A tyrosine on a loop, flanked at the binding site by other aromatic rings, was the landmark of this target, a nuclear transport factor 2 family protein from Pseudoalteromonas xiamenensis.

The target's sequence: MKRFLGLILVMLCTSVSANDSLQSTVDAYFSTYAKRTDFETFMAFYAEEATLKDVVYGYVAKNKAQIASFFDWSSGQFSTLDSQPTLTITQQMINQHSVVTKGTFNVFSFNGKTMGPWEFVIWQEFNASGKIVLQEDWINYTPKKIMVGE

The starting design, a 67-residue minibinder: QPVDVRALIRRAARRLRAARRNAGDMDDDEEADAAVDIVREVLEEDGVTDMSPESVIFVVIMVLEEV

This is the structural model for those sequences.
Amino acid sequence: MKRFLGLILVMLCTSVSANDSLQSTVDAYFSTYAKRTDFETFMAFYAEEATLKDVVYGYVAKNKAQIASFFDWSSGQFSTLDSQPTLTITQQMINQHSVVTKGTFNVFSFNGKTMGPWEFVIWQEFNASGKIVLQEDWINYTPKKIMVGE
Amino acid sequence: QPVDVRALIRRAARRLRAARRNAGDMDDDEEADAAVDIVREVLEEDGVTDMSPESVIFVVIMVLEEV
Repeated sequence: MKRFLGLILVMLCTSVSANDSLQSTVDAYFSTYAKRTDFETFMAFYAEEATLKDVVYGYVAKNKAQIASFFDWSSGQFSTLDSQPTLTITQQMINQHSVVTKGTFNVFSFNGKTMGPWEFVIWQEFNASGKIVLQEDWINYTPKKIMVGE
Repeated sequence: QPVDVRALIRRAARRLRAARRNAGDMDDDEEADAAVDIVREVLEEDGVTDMSPESVIFVVIMVLEEV
């Protein structure tokens, strides 16, 4: 009479690399933002309970509907220089569910007035579904013009 | 009729300059807060109801640059 202990190993292999999936999501987010043409796709990156803060001006959106109201790309007359994206990324760090993106909002026109460029750092936290649940926009709204002696 | 943002900015800037003179001493945070309040007042007076909060920040920045 031999006792063999049968080890039943149930492996649930979920071999999705979180960094690869999150990297693709974040790339799509900033590509959509840089084009500034598809607001529905842009808003789809946010979870329903997402919060967003504009840190410099202290504006807080407490859910996806308020984030949509904050951004509302149909508000005003917005344009970039011809063929220019609205933003350029210079650095990005991904750690588990957190993404920190450094870049510049490029020069644009809003209702006939020139704005930017503005350097930024955007902090994002994502849920397990790959949706943004927290965003902090650290935007340097003080465009510096270097005064060169002539 | 489209909103004349240039005229709106100039009107808000005149009010902000007056507020700075009347206060006598206004730091950058106080000036930014006053600019937000003034821009909201001017938008309301002009019946502008469809400007997003992000766009209001753009107008506030333009007013601060104007003064």

Every structure and outcome here came from computation, and none was measured at the bench.

That tyrosine was the target's Y57, and the binder's third helix laid I57, V60 and I61 against it. Earlier in the same helix, P53 and E54 met the target's F70, while F58 and M62 covered a patch around the target's F110 and M115. A script chose the edits, making each mutant from the working design, meaning the best one so far.

V36K/E54F/I57F was a probable impairment to binding, and a large one. Binder E54 had rested on the target's F70 and F71, I57 on the target's Y57, F70 and Y141, and V36, in helix 2, had grazed target Y57. The mutant could not be placed reliably, so crowding by the new rings was only a guess.

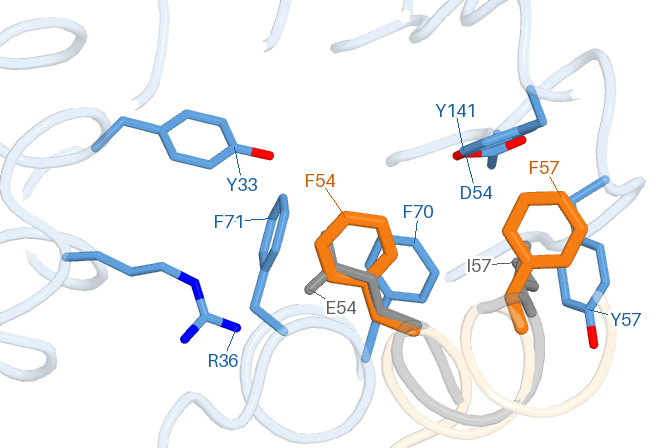
E54F and I57F, with old side chains in gray, new ones in orange, and target residues including Y57, F70 and F71 in blue. Throughout, dashed lines are the polar contacts of just the one model drawn; the text goes by what most predictions agree on, which may be fewer bonds.

Modeling suggested that with E54W/S55F the binder lost a great deal of affinity. The tryptophan reached the target's F71 and F105 but gave up F70, including a backbone-to-backbone hydrogen bond. F55 stayed on target F110, as the serine had. The binder shifted and its I9 left target K113, perhaps because the start of helix 3 had become too bulky to sit as before.

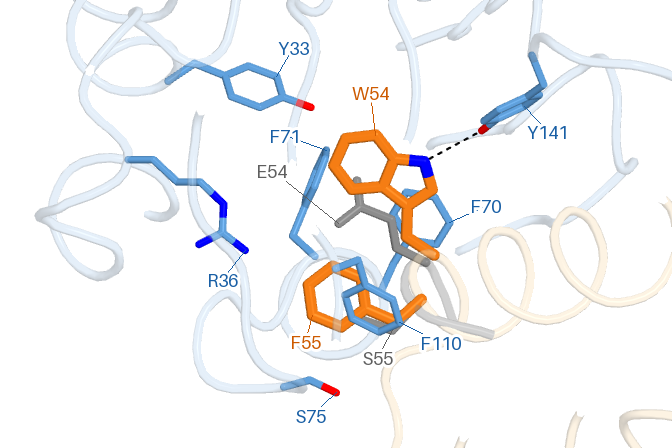
E54W and S55F near the target's F70, F71, S75 and F110.

All told, the R6H/V36A/E54L mutant was predicted to bind more strongly, and it became the working design. L54 kept the backbone bond to target F70 and the packing against F70 and F71. H6, in helix 1, newly brushed the target's G112 and K113, while A36 no longer reached Y57. Removing a charge beside aromatic rings may have helped, though no edit was tested alone.

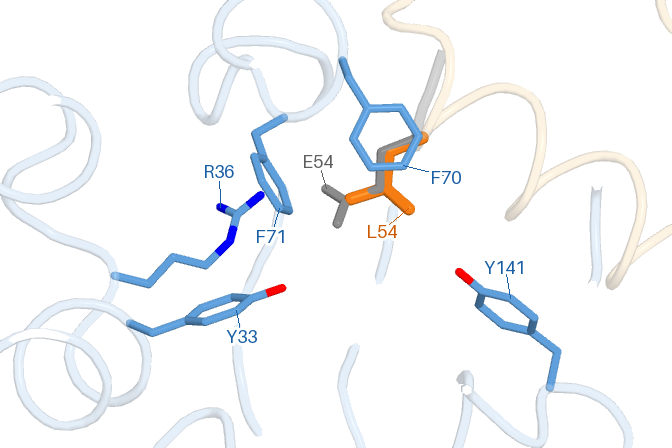
E54L beside the target's Y33, F70 and F71.

In silico, I57F/F58Y/L64D lowered affinity. F57 held on to the target's Y57 and Y141 but lost F70, and D64 dropped the leucine's light contact with target Y57. Y58 kept the phenylalanine's target partners, F108, F110, M115 and W118, although a hydroxyl might be unwelcome in such oily company. New hydrogen bonds from binder P53 and S55 to target Y57 and S75 did not rescue the mutant.

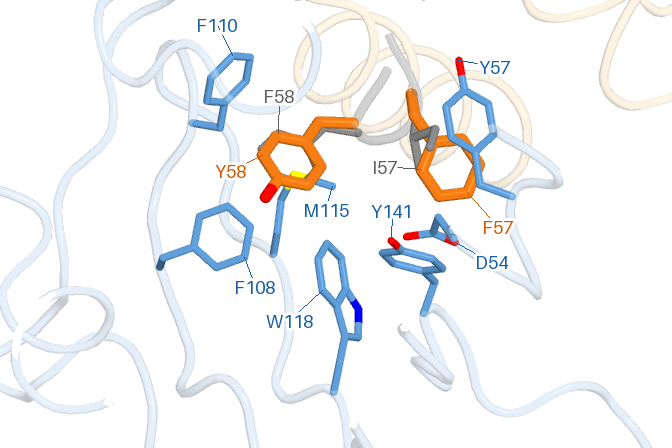
F58Y and I57F among the target's Y57, F108, F110, W118 and Y141.

For predicted binding, P2N/L64Y/E66Q was harmful. Near the binder's N terminus, P2 had leaned on target Q77, and asparagine did not. At the far end of helix 3, Y64 traded a glancing contact with target Y57 for packing on K145, and Q66 lost the glutamate's faint touch on target K113. The losses may have outweighed the gain.

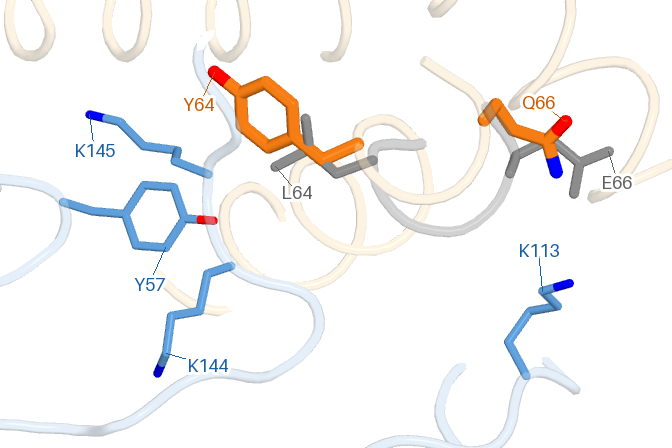
L64Y and E66Q with the target's Y57, K113, K144 and K145.

I57V/L64Y seemed, in the model, to hurt binding badly. Valine, a carbon shorter than isoleucine, still met the target's Y57 and Y141 but fell short of F70. Y64 only skimmed target Y57, much as leucine had, and binder S52 gained a hydrogen bond to target S75. A larger and a smaller residue at binder position 57 had now both lost F70, suggesting a demand for a particular shape.

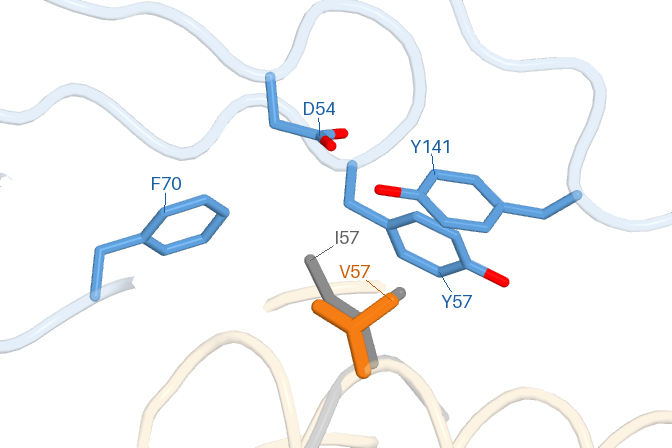
I57V with the target's D54, Y57, F70 and Y141.

A32R/L54Q was a probable improvement in modelled binding, and both edits were carried forward. In helix 2, A32 had made no lasting contact, whereas arginine stretched across to the target's V56 and Y57. Its long stem and flat guanidinium group are well suited to lying against a ring. Q54 preserved the leucine's contacts with target F70 and F71, so the added reach was a tempting explanation, but the edits could not be separated.

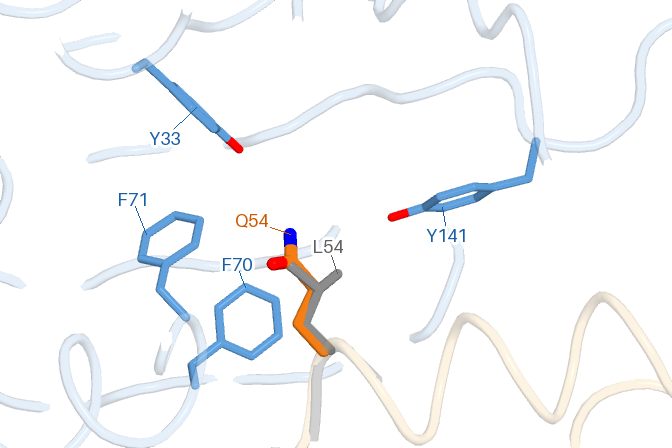
L54Q beside the target's Y33, F70, F71 and Y141.

Modeling indicated that V5I/F58L/I61M cost the binder much of its affinity. V5 had sat against target N111, F58 in the patch around the target's F108 and F110, and I61 between the target's Y57, M115, W118 and Y141. Reshaping neighboring hydrophobic residues together may have spoiled the fit, but no trustworthy structure emerged to show how.

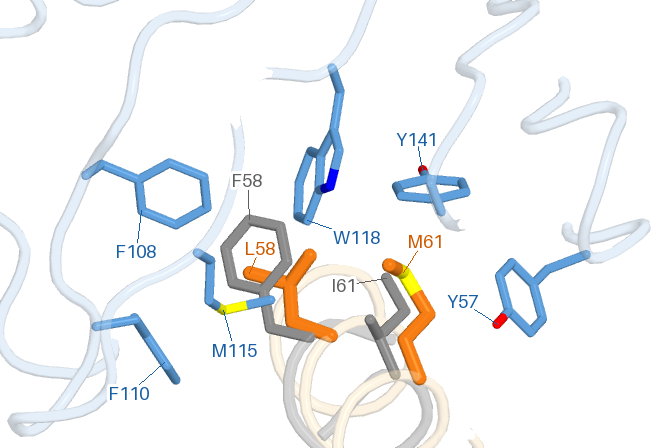
I61M and F58L among the target's F108, F110, M115, W118 and Y141.

Overall, the V3L/Q54F/I57A mutant was expected to bind far more weakly. V3 had been marginal, just reaching target N111, but Q54 and I57 had both pressed on target F70. The new binding arrangement was uncertain. Plausibly, alanine left a hollow among the target's rings that a phenylalanine one turn away could not fill.

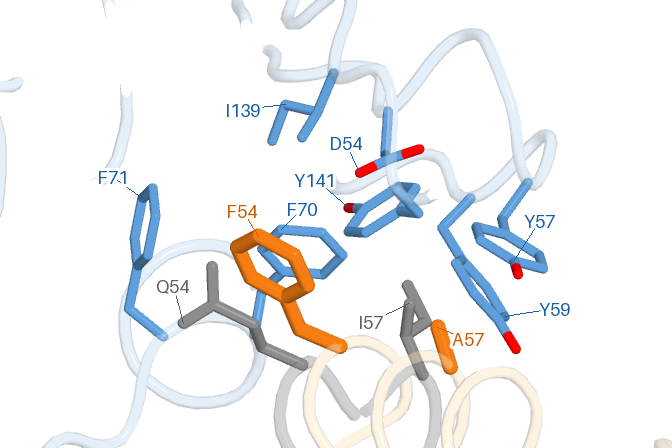
Q54F and I57A near the target's Y57, F70, F71 and Y141.

In silico, R32V/Q54E reduced affinity sharply. V32 still touched target Y57 but no longer V56. E54 retained the contacts with target F70 and F71 and even added a salt bridge to the target's R36. An attractive ion pair was thus no guarantee of progress. The cost of stripping water from a carboxylate, the loss of the binder's arginine, or both may have mattered more.

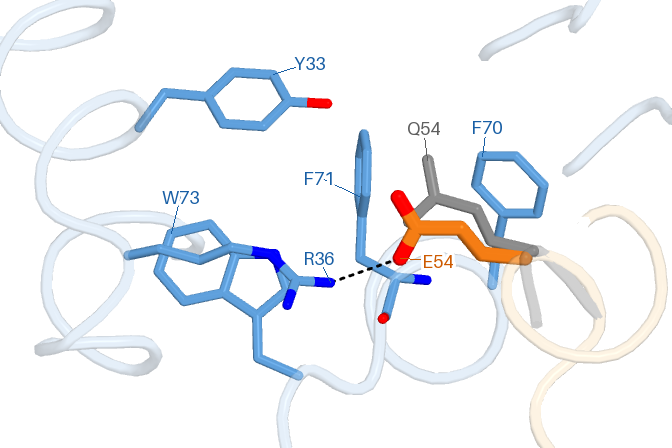
Q54E with the target's R36, F70, F71 and W73.

For computed binding, R32I/S52Y/Q54M was very damaging. It removed the arginine lying on target V56 and Y57, changed the residue on target F70 and F71, and put a large ring in the loop before helix 3, where the backbone of S52 had bonded to target S75. Without a dependable model of the complex, the cause remained open.

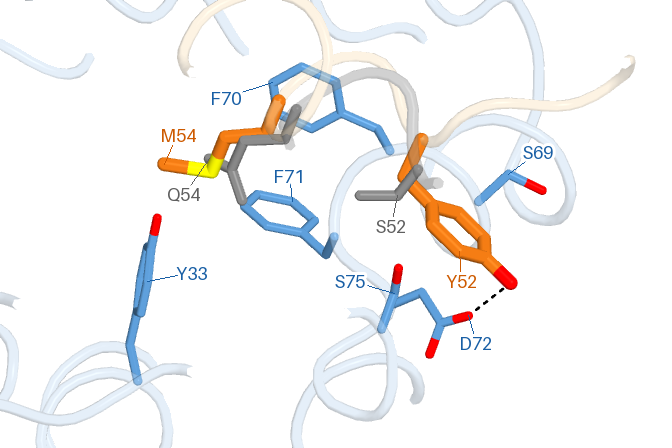
S52Y and Q54M near the target's F70, F71, D72 and S75.

F58W/V60F appeared to hurt predicted binding. Locally the larger rings looked comfortable: W58 added target F78 to the phenylalanine's partners, and F60 stayed on target Y57. Binder H6, D50 and M51 also gained contacts. However, R32 came off target Y57, I57 came off target Y141, and S55 lost a hydrogen bond to target S75. Extra bulk may have bought new contacts at the expense of better ones.

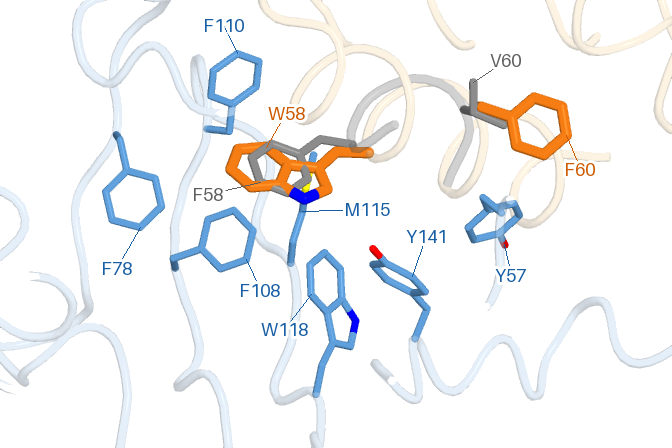
F58W and V60F with the target's Y57, F78, F108, F110 and W118.

R32A/Q54E/I61V was a probable impairment, with a steep fall in predicted binding. Alanine removed the side chain that had reached target V56 and Y57, glutamate returned a charge to the position facing target F70, and valine trimmed the residue next to target W118. The model found no convincing placement. As in R32V/Q54E, losing the arginine while restoring the glutamate went with a large setback.

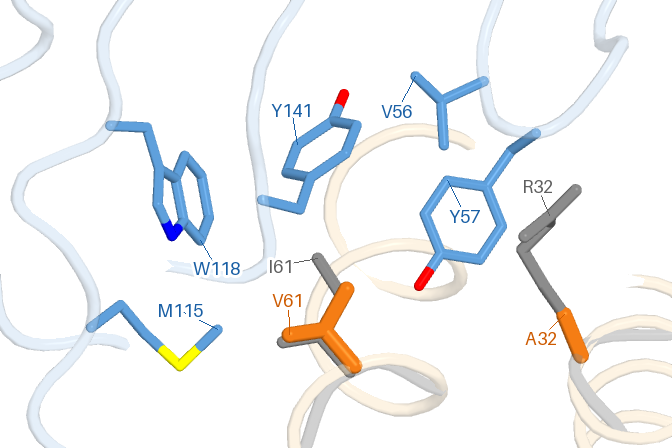
I61V and R32A, laid onto the earlier design's pose, with the target's V56, Y57, M115, W118 and Y141.

Modeling suggested that the binder lost affinity with R32L/I57W. L32 made no steady contact, and W57 met the target's Y57 and Y141 but missed F70, just as phenylalanine and valine had. Binder V60 and I61 also parted from target Y57, as though the indole had displaced them. New hydrogen bonds from binder H6 and P53 did not make up the difference.

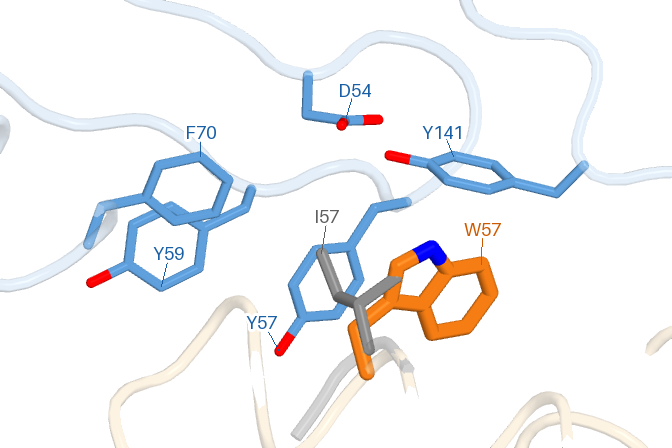
I57W among the target's Y57, Y59, F70 and Y141.

All told, the V3Y/Q54M/M62I mutant was predicted to bind about as well as the working design, and it was not kept. M54 reproduced the glutamine's contacts with target F70 and F71. I62 held target K113 and M115 but lost F110, and Y3 drifted from target N111. Binder H6 gained a hydrogen bond to the backbone of N111 while S52 lost its backbone bond to target S75, so small changes may have cancelled.

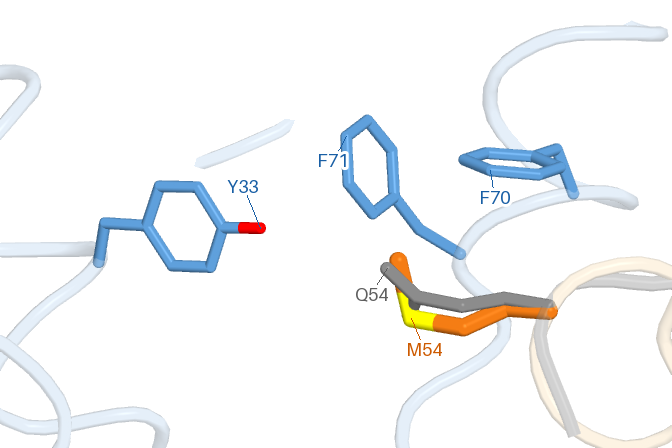
Q54M beside the target's Y33, F70 and F71.

In silico, I9T/A36L/I61V raised affinity, and this mutant became the working design. V61 kept the isoleucine's target partners, Y57, M115, W118 and Y141, and binder positions 9 and 36 had no stable contact before or after. The contacts did not explain the gain. Still, valine was evidently acceptable at 61, which pointed suspicion at the other edits in R32A/Q54E/I61V.

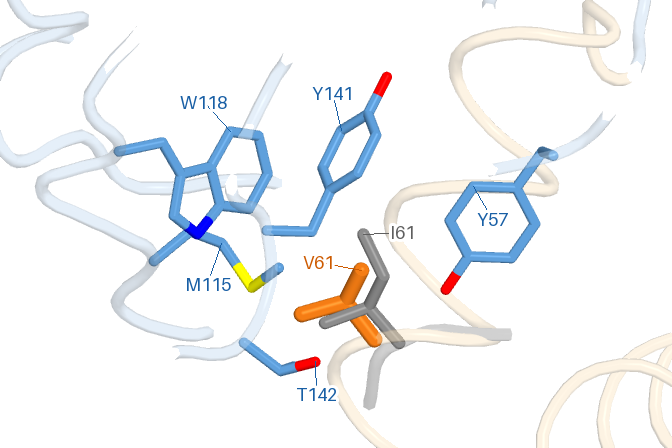
I61V with the target's Y57, M115, W118, Y141 and T142.

For predicted binding, F58I/E65N was of little consequence, and the working design stood. Isoleucine covered the target's F108, F110 and W118, as F58 did in that design, and also reached M115. N65 swapped a slight touch on target T142 for one on M115, and binder R32 lost a hydrogen bond to the backbone of target V56. An aromatic ring at 58 was apparently not essential.

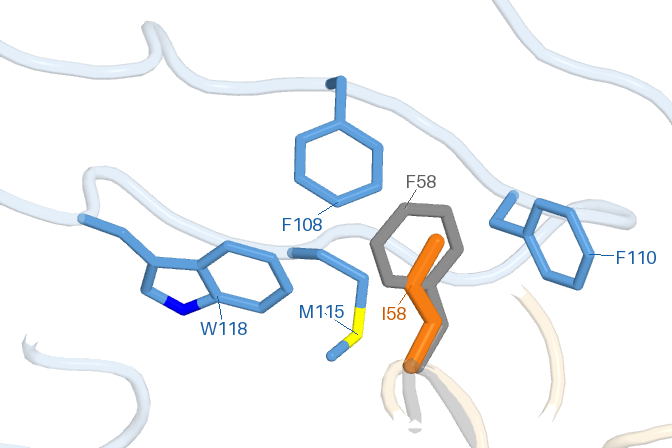
F58I among the target's F108, F110, M115 and W118.

The best design overall carried R6H/I9T/A32R/V36L/E54Q/I61V relative to the start. It was predicted to bind far better than the starting design, and its interface was modelled with confidence.

Its sequence: QPVDVHALTRRAARRLRAARRNAGDMDDDEERDAALDIVREVLEEDGVTDMSPQSVIFVVVMVLEEV

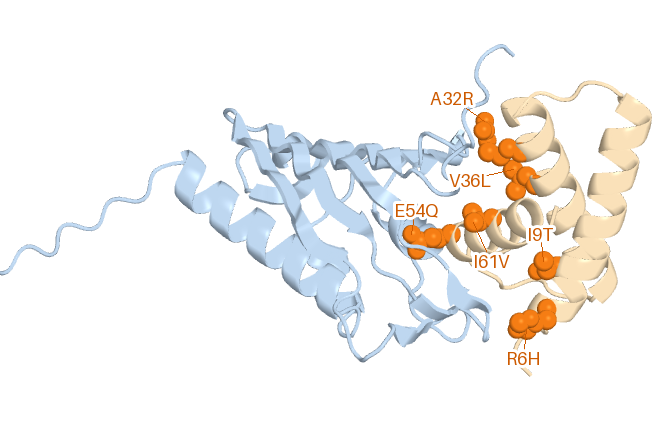
The final complex, with the target in pale blue, the binder in pale orange, and side chains that differ from the start as orange spheres.

What the predictions favored against this target was a helix presenting closely fitted hydrophobic side chains to an aromatic surface. Binder position 57 looked the most demanding. Isoleucine bridged the target's Y57, F70 and Y141, and every mutant that replaced it fared worse, though always alongside other edits. Position 58 suited phenylalanine or isoleucine against target F108, F110 and W118, and position 61 suited the branched valine or isoleucine. P53, V60 and M62 completed that face of the binder.

At binder position 54, the favored designs had an uncharged, non-aromatic residue, glutamine or leucine, with methionine apparently tolerated, and kept the backbone hydrogen bond to target F70. Around this core, the best model had arginine at 32 reaching target V56 and Y57, serines at 52 and 55 bonding to target S75, and the binder's N-terminal stretch resting on target Q77, N111 and K113. The predictions went against mutants that put rings at 54 or 57, shortened 57, enlarged 58 and 60 together, or gave up R32, particularly with glutamate back at 54.